The target was a YgiT-type zinc finger domain-containing protein from Chloroflexota. The site considered here spanned strands, loops and part of a helix, with a mixture of aromatic, aliphatic and polar side chains.

Target sequence: MKNCSFCQGAVESAHIEHVHRWQGRLYILRNVPVEVCNQCGEVYFTPQALKSMDAIVMGKEEPQEYREVPVYTL

The starting design, a 92-residue minibinder: DEREIIERVAEAAFRLMASKFAKPDMYPYAYAVEAIYREGGEYFFNAYFLIRIRKNGEILYKYADFNARFRREGDFVYITIDDKEYKFRLNQ

Co-folded model of the target and the binder:
Amino acid sequence: MKNCSFCQGAVESAHIEHVHRWQGRLYILRNVPVEVCNQCGEVYFTPQALKSMDAIVMGKEEPQEYREVPVYTL
Amino acid sequence: DEREIIERVAEAAFRLMASKFAKPDMYPYAYAVEAIYREGGEYFFNAYFLIRIRKNGEILYKYADFNARFRREGDFVYITIDDKEYKFRLNQ
Repeated sequence: MKNCSFCQGAVESAHIEHVHRWQGRLYILRNVPVEVCNQCGEVYFTPQALKSMDAIVMGKEEPQEYREVPVYTL
Repeated sequence: DEREIIERVAEAAFRLMASKFAKPDMYPYAYAVEAIYREGGEYFFNAYFLIRIRKNGEILYKYADFNARFRREGDFVYITIDDKEYKFRLNQ
């Protein structure tokens, strides 16, 4: 069992929905393999997940769908 | 040019913030600026940086957010992060 680098809590494997931001764009990524601290909630990405995210932002993957995102001015 | 100044400010802010996350198992090594906007004579930017974590023979990555603001006065830029102000000289 890995320990969190910030709080030393237990870190567990999970798959999450992640909203990835890159250079002014948003990408909704499903089923992202991560490690999550169950004490502080810090999320850690695997090298495989990072490689996949890089390919997506470089335009090498086709999106499955688009979602509408409401925009508000305060 | 304004873009060049913003890029230099973003790099300076990254260097200042990276020391905050430097720990035995952590190495902050890359950053990206997500948004820059102007309000009241100041610039505000949101950015994040990528931290490589090497622990127990494994490599993991973490994104860390930061926000900063800056203003320019002549040849100097004043960057504020976490209520602390830093002075940075531009090469004009």

All structures and changes in binding described here were predicted, not measured. Each mutant was made from the running best and compared with it, beginning with the starting design, which could not be placed reliably on the target.

## Mutant 1: positions 53 and 60

The mutant with I to V at position 53 and L to Y at position 60 was predicted to keep about the same affinity. These positions lay in the binder's second and third strands. Neither design had a trustworthy binding mode to interpret, and both mutations were dropped.

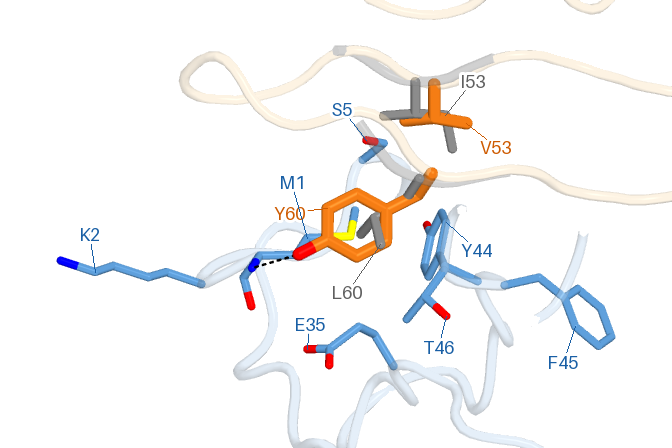
I53V and L60Y (old side chains gray, new orange) with target M1, K2, S5, E35, Y44, F45 and T46 (blue). The close-ups each come from a single predicted structure, whose polar contacts are dashed; the discussion ignores those that don't recur across predictions.

## Mutant 2: positions 58 and 62

Following E to D at position 58 and K to E at position 62, predicted binding was reduced. The pair made the third strand more negative, but with the binder's placement uncertain, no contact could explain the loss. Neither was kept.

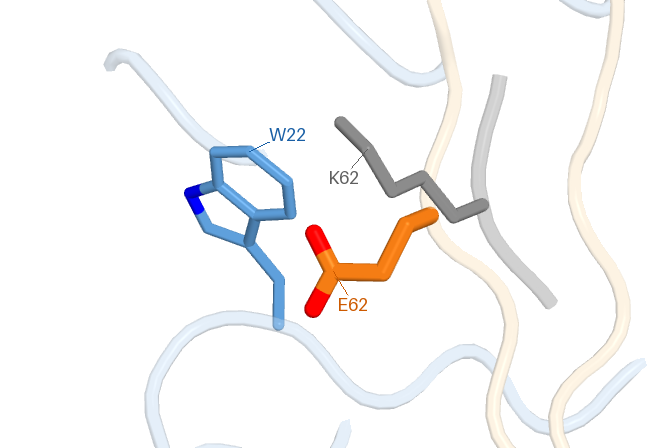
K62E with target W22, the old binder overlaid on the new pose.

## Mutant 3: positions 34 and 60

Together, E to R at position 34 and L to Q at position 60 were computed to be affinity-reducing. One reversed a first-strand charge and the other made a hydrophobic position polar. The interface remained undefined, and the starting design stayed the running best.

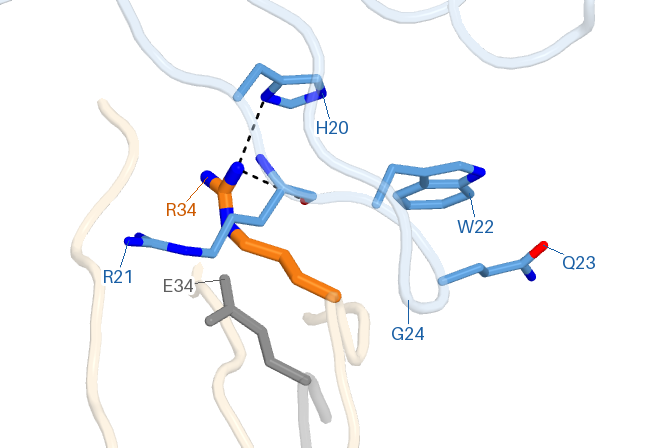
E34R with target H20, R21, W22, Q23 and G24.

## Mutant 4: position 58

With E to D at position 58 alone, the binder was predicted to rank alongside the running best, which was retained. There was still no reliable complex, but tolerance of the shorter acid suggested that mutant 2 had suffered from its charge reversal at position 62.

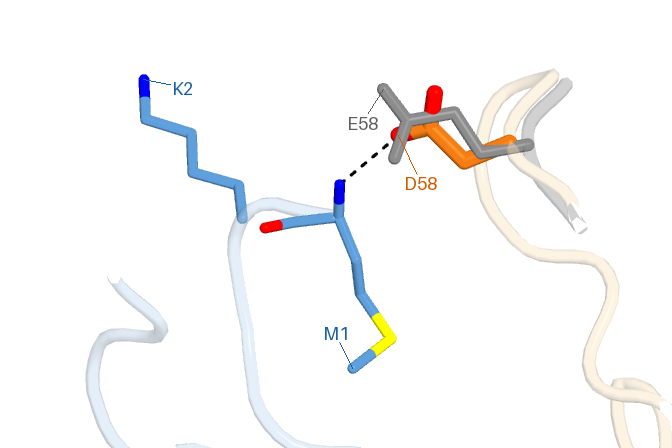
E58D with target M1 and K2.

## Mutant 5: positions 55 and 63

The mutant with K to Q at position 55 and Y to F at position 63 won on predicted affinity, and a credible complex emerged. Binder Q55, on the second strand, lay against target M1 and hydrogen-bonded to S5 and the backbone of N3. Binder F63, on the third, nestled among target H20, F45, L50 and M53.

That largely hydrophobic patch plausibly suited a ring without a hydroxyl, which is costly to bury unpaired. This mutant could not separate the two mutations, and both were carried forward.

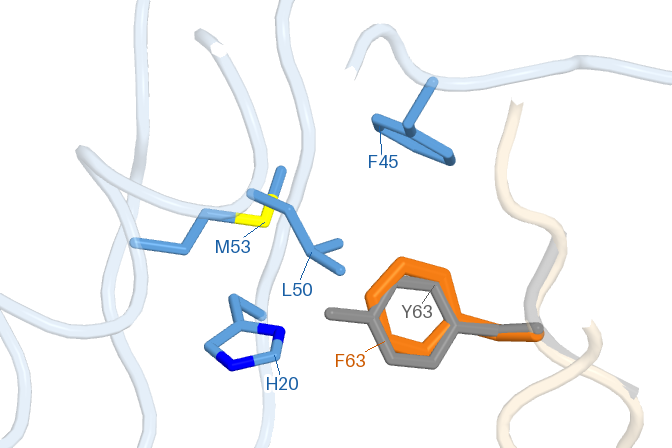
Y63F with target H20, F45, L50 and M53.

## Mutant 6: position 49

F to I at position 49 was predicted to favor complex formation and was kept. Neither side chain at this second-strand position made lasting contact with the target. Elsewhere, binder F21 now met target F6, and binder D25 hydrogen-bonded to target S5. The effect was presumably indirect, perhaps because β-branched isoleucine suits a strand.

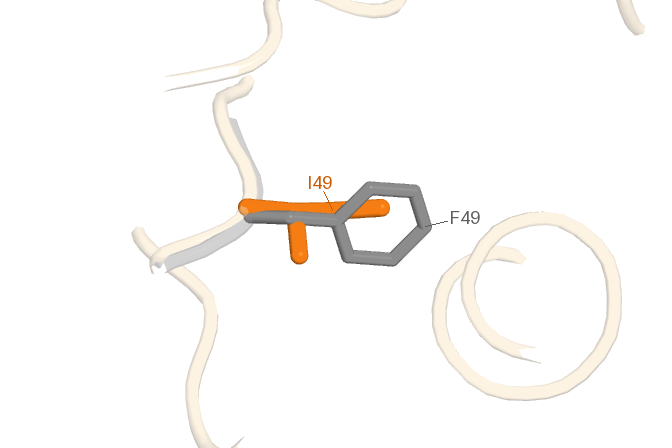
F49I, with no target residue near enough to draw.

## Mutant 7: positions 48 and 60

The mutant with Y to D at position 48 and L to F at position 60 was predicted to gain affinity and became the running best. On the second strand, binder Y48 had rested on target R21 and hydrogen-bonded to its backbone. D48 instead formed a salt bridge with R21 and touched W22. Binder F60 kept the leucine's contacts with target M1 and E35 but lost Y44 and T46.

Binder A32 and E34 also gained contacts around target W22 and Q23, while binder F21, D25 and M26 lost theirs around target S5 and F6. Pairing an acid with the arginine was an appealing explanation, though neither mutation was tested alone.

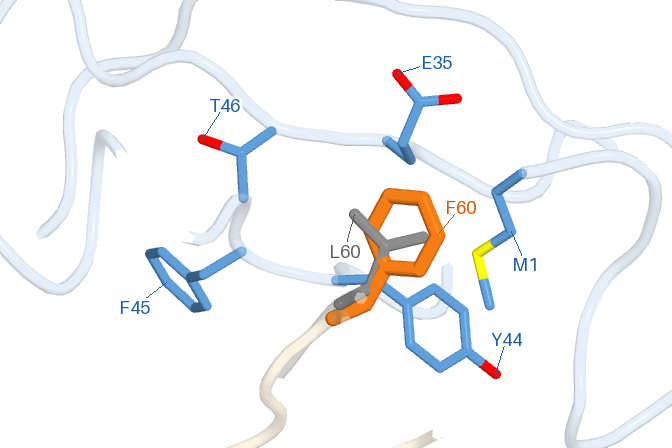
L60F with target M1, E35, Y44, F45 and T46.

## Mutant 8: positions 32 and 63

Following A to D at position 32 and F to Y at position 63, modelled binding was reduced, and both were discarded. Binder D32, on the first strand, added a hydrogen bond to the backbone of target Q23, but binder E34 lost its own. Binder Y63 retained target H20 and F45 while losing W22, L50 and M53, consistent with a hydroxyl fitting that patch poorly.

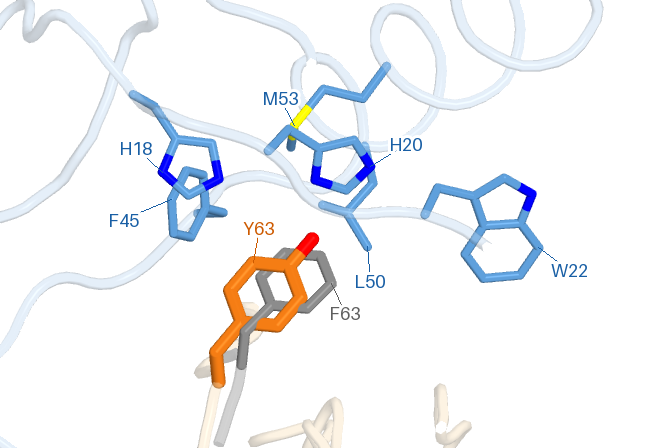
F63Y with target H18, H20, W22, F45, L50 and M53.

## Mutant 9: positions 32 and 83

The pairing of A to N at position 32 with D to G at position 83 was computed to be affinity-reducing and was dropped. Binder N32 kept target W22 but lost Q23, and binder E34 lost contact with both. Loop position 83 had no persistent target contact either way, although glycine could have loosened the fold.

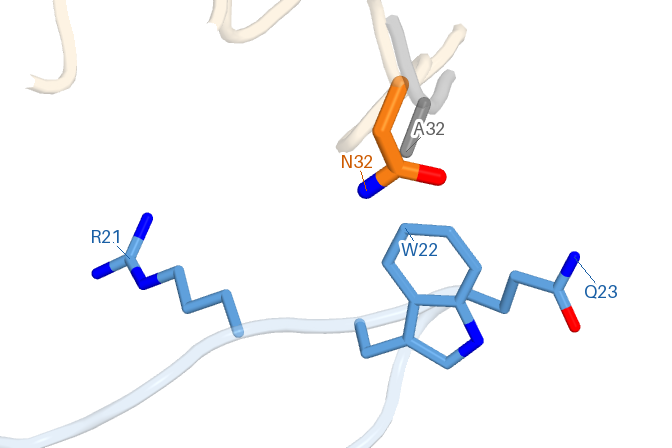
A32N with target R21, W22 and Q23.

## Mutant 10: positions 31 and 32

With Y to D at position 31 and A to D at position 32, the binder was predicted to rank below the running best, which stood. Binder D32 again hydrogen-bonded to the backbone of target Q23. However, the glancing contact of binder Y31 with target W22 vanished, and binder E34, D48 and F63 also left that tryptophan, losses that may have outweighed gains around target S5 and F6.

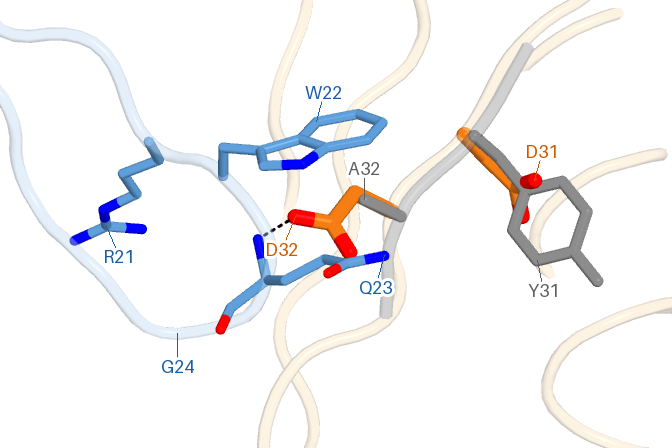
Y31D and A32D with target R21, W22, Q23 and G24.

## Mutant 11: positions 31 and 32 again

The mutant with Y to F at position 31 and A to E at position 32 lost on predicted affinity and was set aside. Binder F31 made no sustained contact. Binder E32 hydrogen-bonded to the backbone of target Q23, while binder E34 lost target W22 and Q23. Every larger residue at position 32 had coincided with lost E34 contacts, suggesting crowding, though each came with a second mutation.

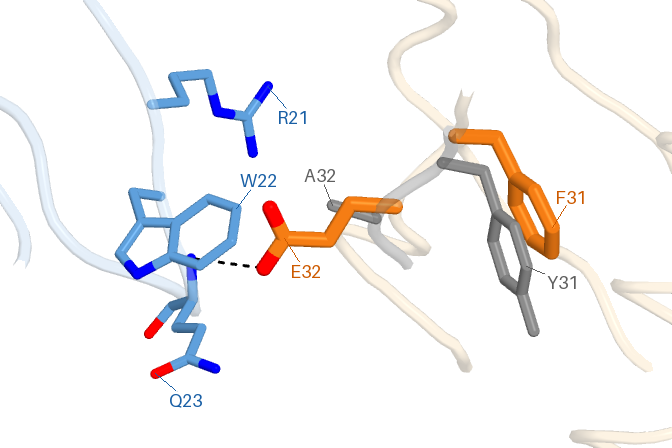
Y31F and A32E with target R21, W22 and Q23.

## Mutant 12: positions 34 and 60

E to K at position 34 with F to L at position 60 was predicted to strongly disfavor complex formation, and neither was kept. Binder E34 had touched target R21, W22 and Q23 and hydrogen-bonded to the backbone of Q23 and G24. K34 touched only R21, which lost its hydrogen bond to binder N46 and salt bridge to binder D48. Binder L60 traded target E35 for Y44 and T46.

Lysine cannot accept hydrogen bonds as a carboxylate does, and may have repelled R21. The same reasoning fitted arginine in mutant 3, but position 60 changed both times.

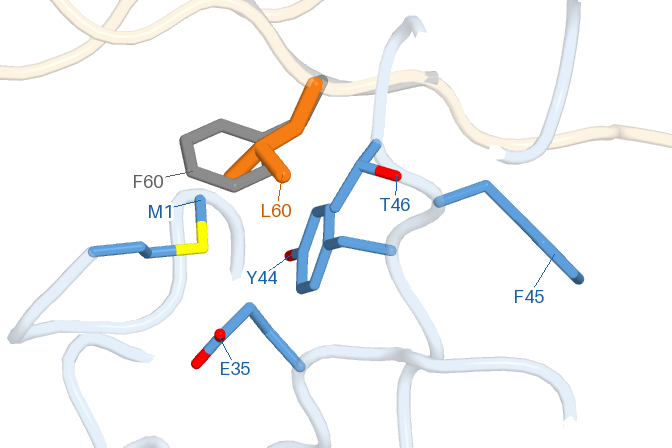
F60L with target M1, E35, Y44, F45 and T46.

## Mutant 13: position 31

The mutant with only Y to D at position 31 was predicted to lose a great deal of affinity and was discarded. Binder Y31 had merely grazed target W22, yet its replacement also detached binder A32 and E34 from that residue. The tyrosine may have helped position the first strand: a residue can matter while making little contact itself.

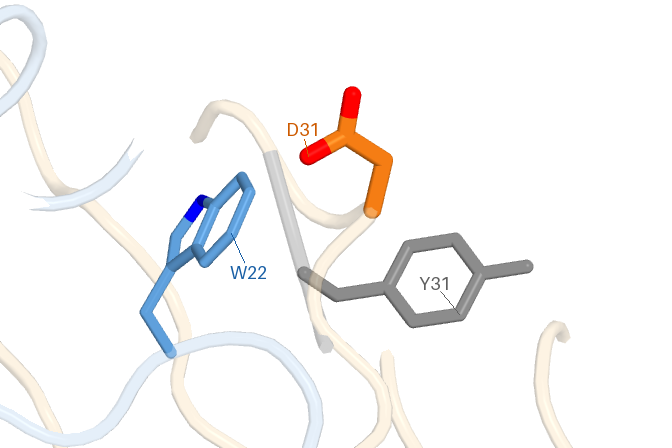
Y31D with target W22.

## Mutant 14: position 35

Following A to L at position 35, predicted binding was essentially unaltered, and alanine stayed. Neither first-strand side chain engaged the target consistently. Binder E34 lost several contacts, perhaps offset by gains that included binder L50 meeting target W22 and binder D65 forming a salt bridge with target R21.

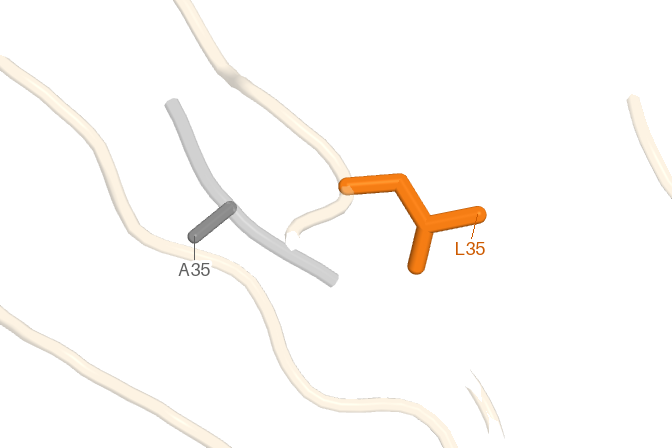
A35L, with no target residue near enough to draw.

## Mutant 15: positions 16 and 21

Together, L to V at position 16 and F to Y at position 21 were computed to be affinity-enhancing, and both first-helix mutations were carried forward. Position 16 stayed out of the interface. Binder Y21 settled against target F6, where F21 had lacked a stable contact in the running best, and binder M26 regained target S5. These gains may have outweighed lost packing against target Q23 and L50, though V16 could also have contributed.

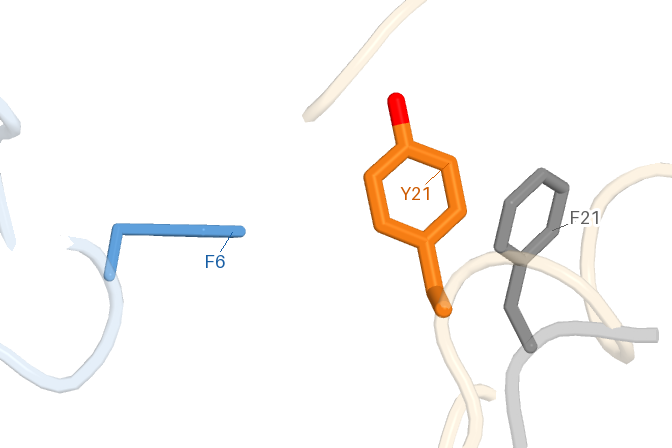
F21Y with target F6.

## Mutant 16: positions 38 and 59

With R to E at position 38 and I to V at position 59, the binder was predicted to rank level with the running best, so neither was adopted. First-strand position 38 had no lasting target contact with either charge, and third-strand position 59 only brushed target P47 before and after. Binder F60 picked up target T46 without evident benefit.

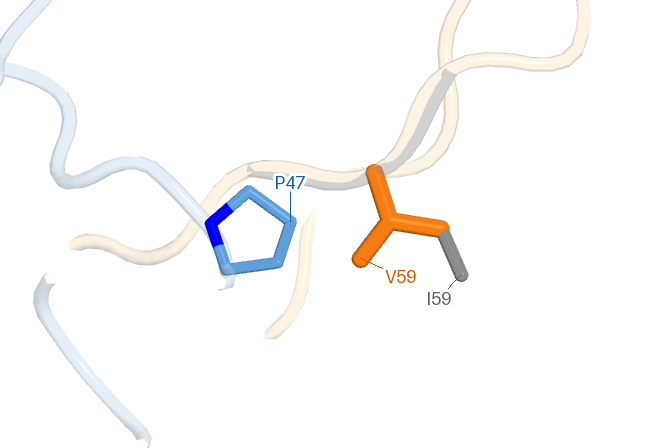
I59V with target P47.

## What the predictions favored

The overall best was mutant 15, with a confidently modelled interface and far better predicted binding than the start. It carried the new residues V16, Y21, D48, I49, Q55, F60 and F63.

Final sequence: DEREIIERVAEAAFRVMASKYAKPDMYPYAYAVEAIYREGGEYFFNADILIRIRQNGEIFYKFADFNARFRREGDFVYITIDDKEYKFRLNQ

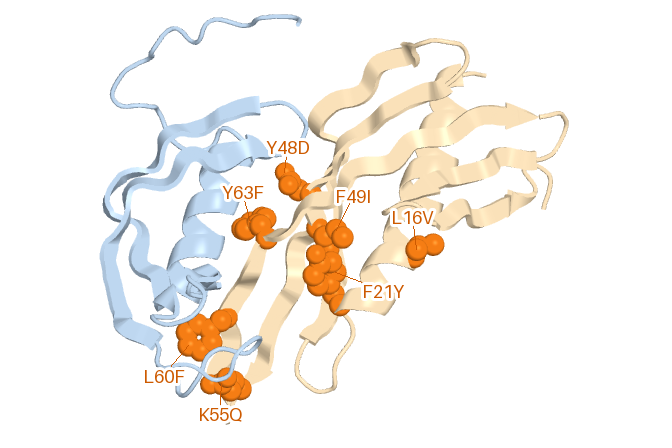
The final complex, with the target pale blue, the binder pale orange and the mutated side chains as orange spheres.

The predictions favored a third strand rich in aromatics. Binder F63 sat among target H20, W22, F45, L50 and M53, binder Y61 paired backbone to backbone with target F45, and binder F60 met target M1 and E35. A positive K62 on the binder complemented target E42. Near the target's N terminus, polar binder Q55 hydrogen-bonded to the backbone of K2 and N3, and aromatic binder Y21 covered target F6.

Around target R21 to G24, they favored acids and hydrogen-bond acceptors: binder N46, D48 and D65 for the arginine, and E34 for the loop backbone, beside a small A32 and a supporting Y31. The clearest thing to avoid was aspartate at binder position 31. On the less direct evidence of paired mutations, the predictions also disfavored positive charge at 34, larger polar residues at 32, an acid at 62 and tyrosine at 63.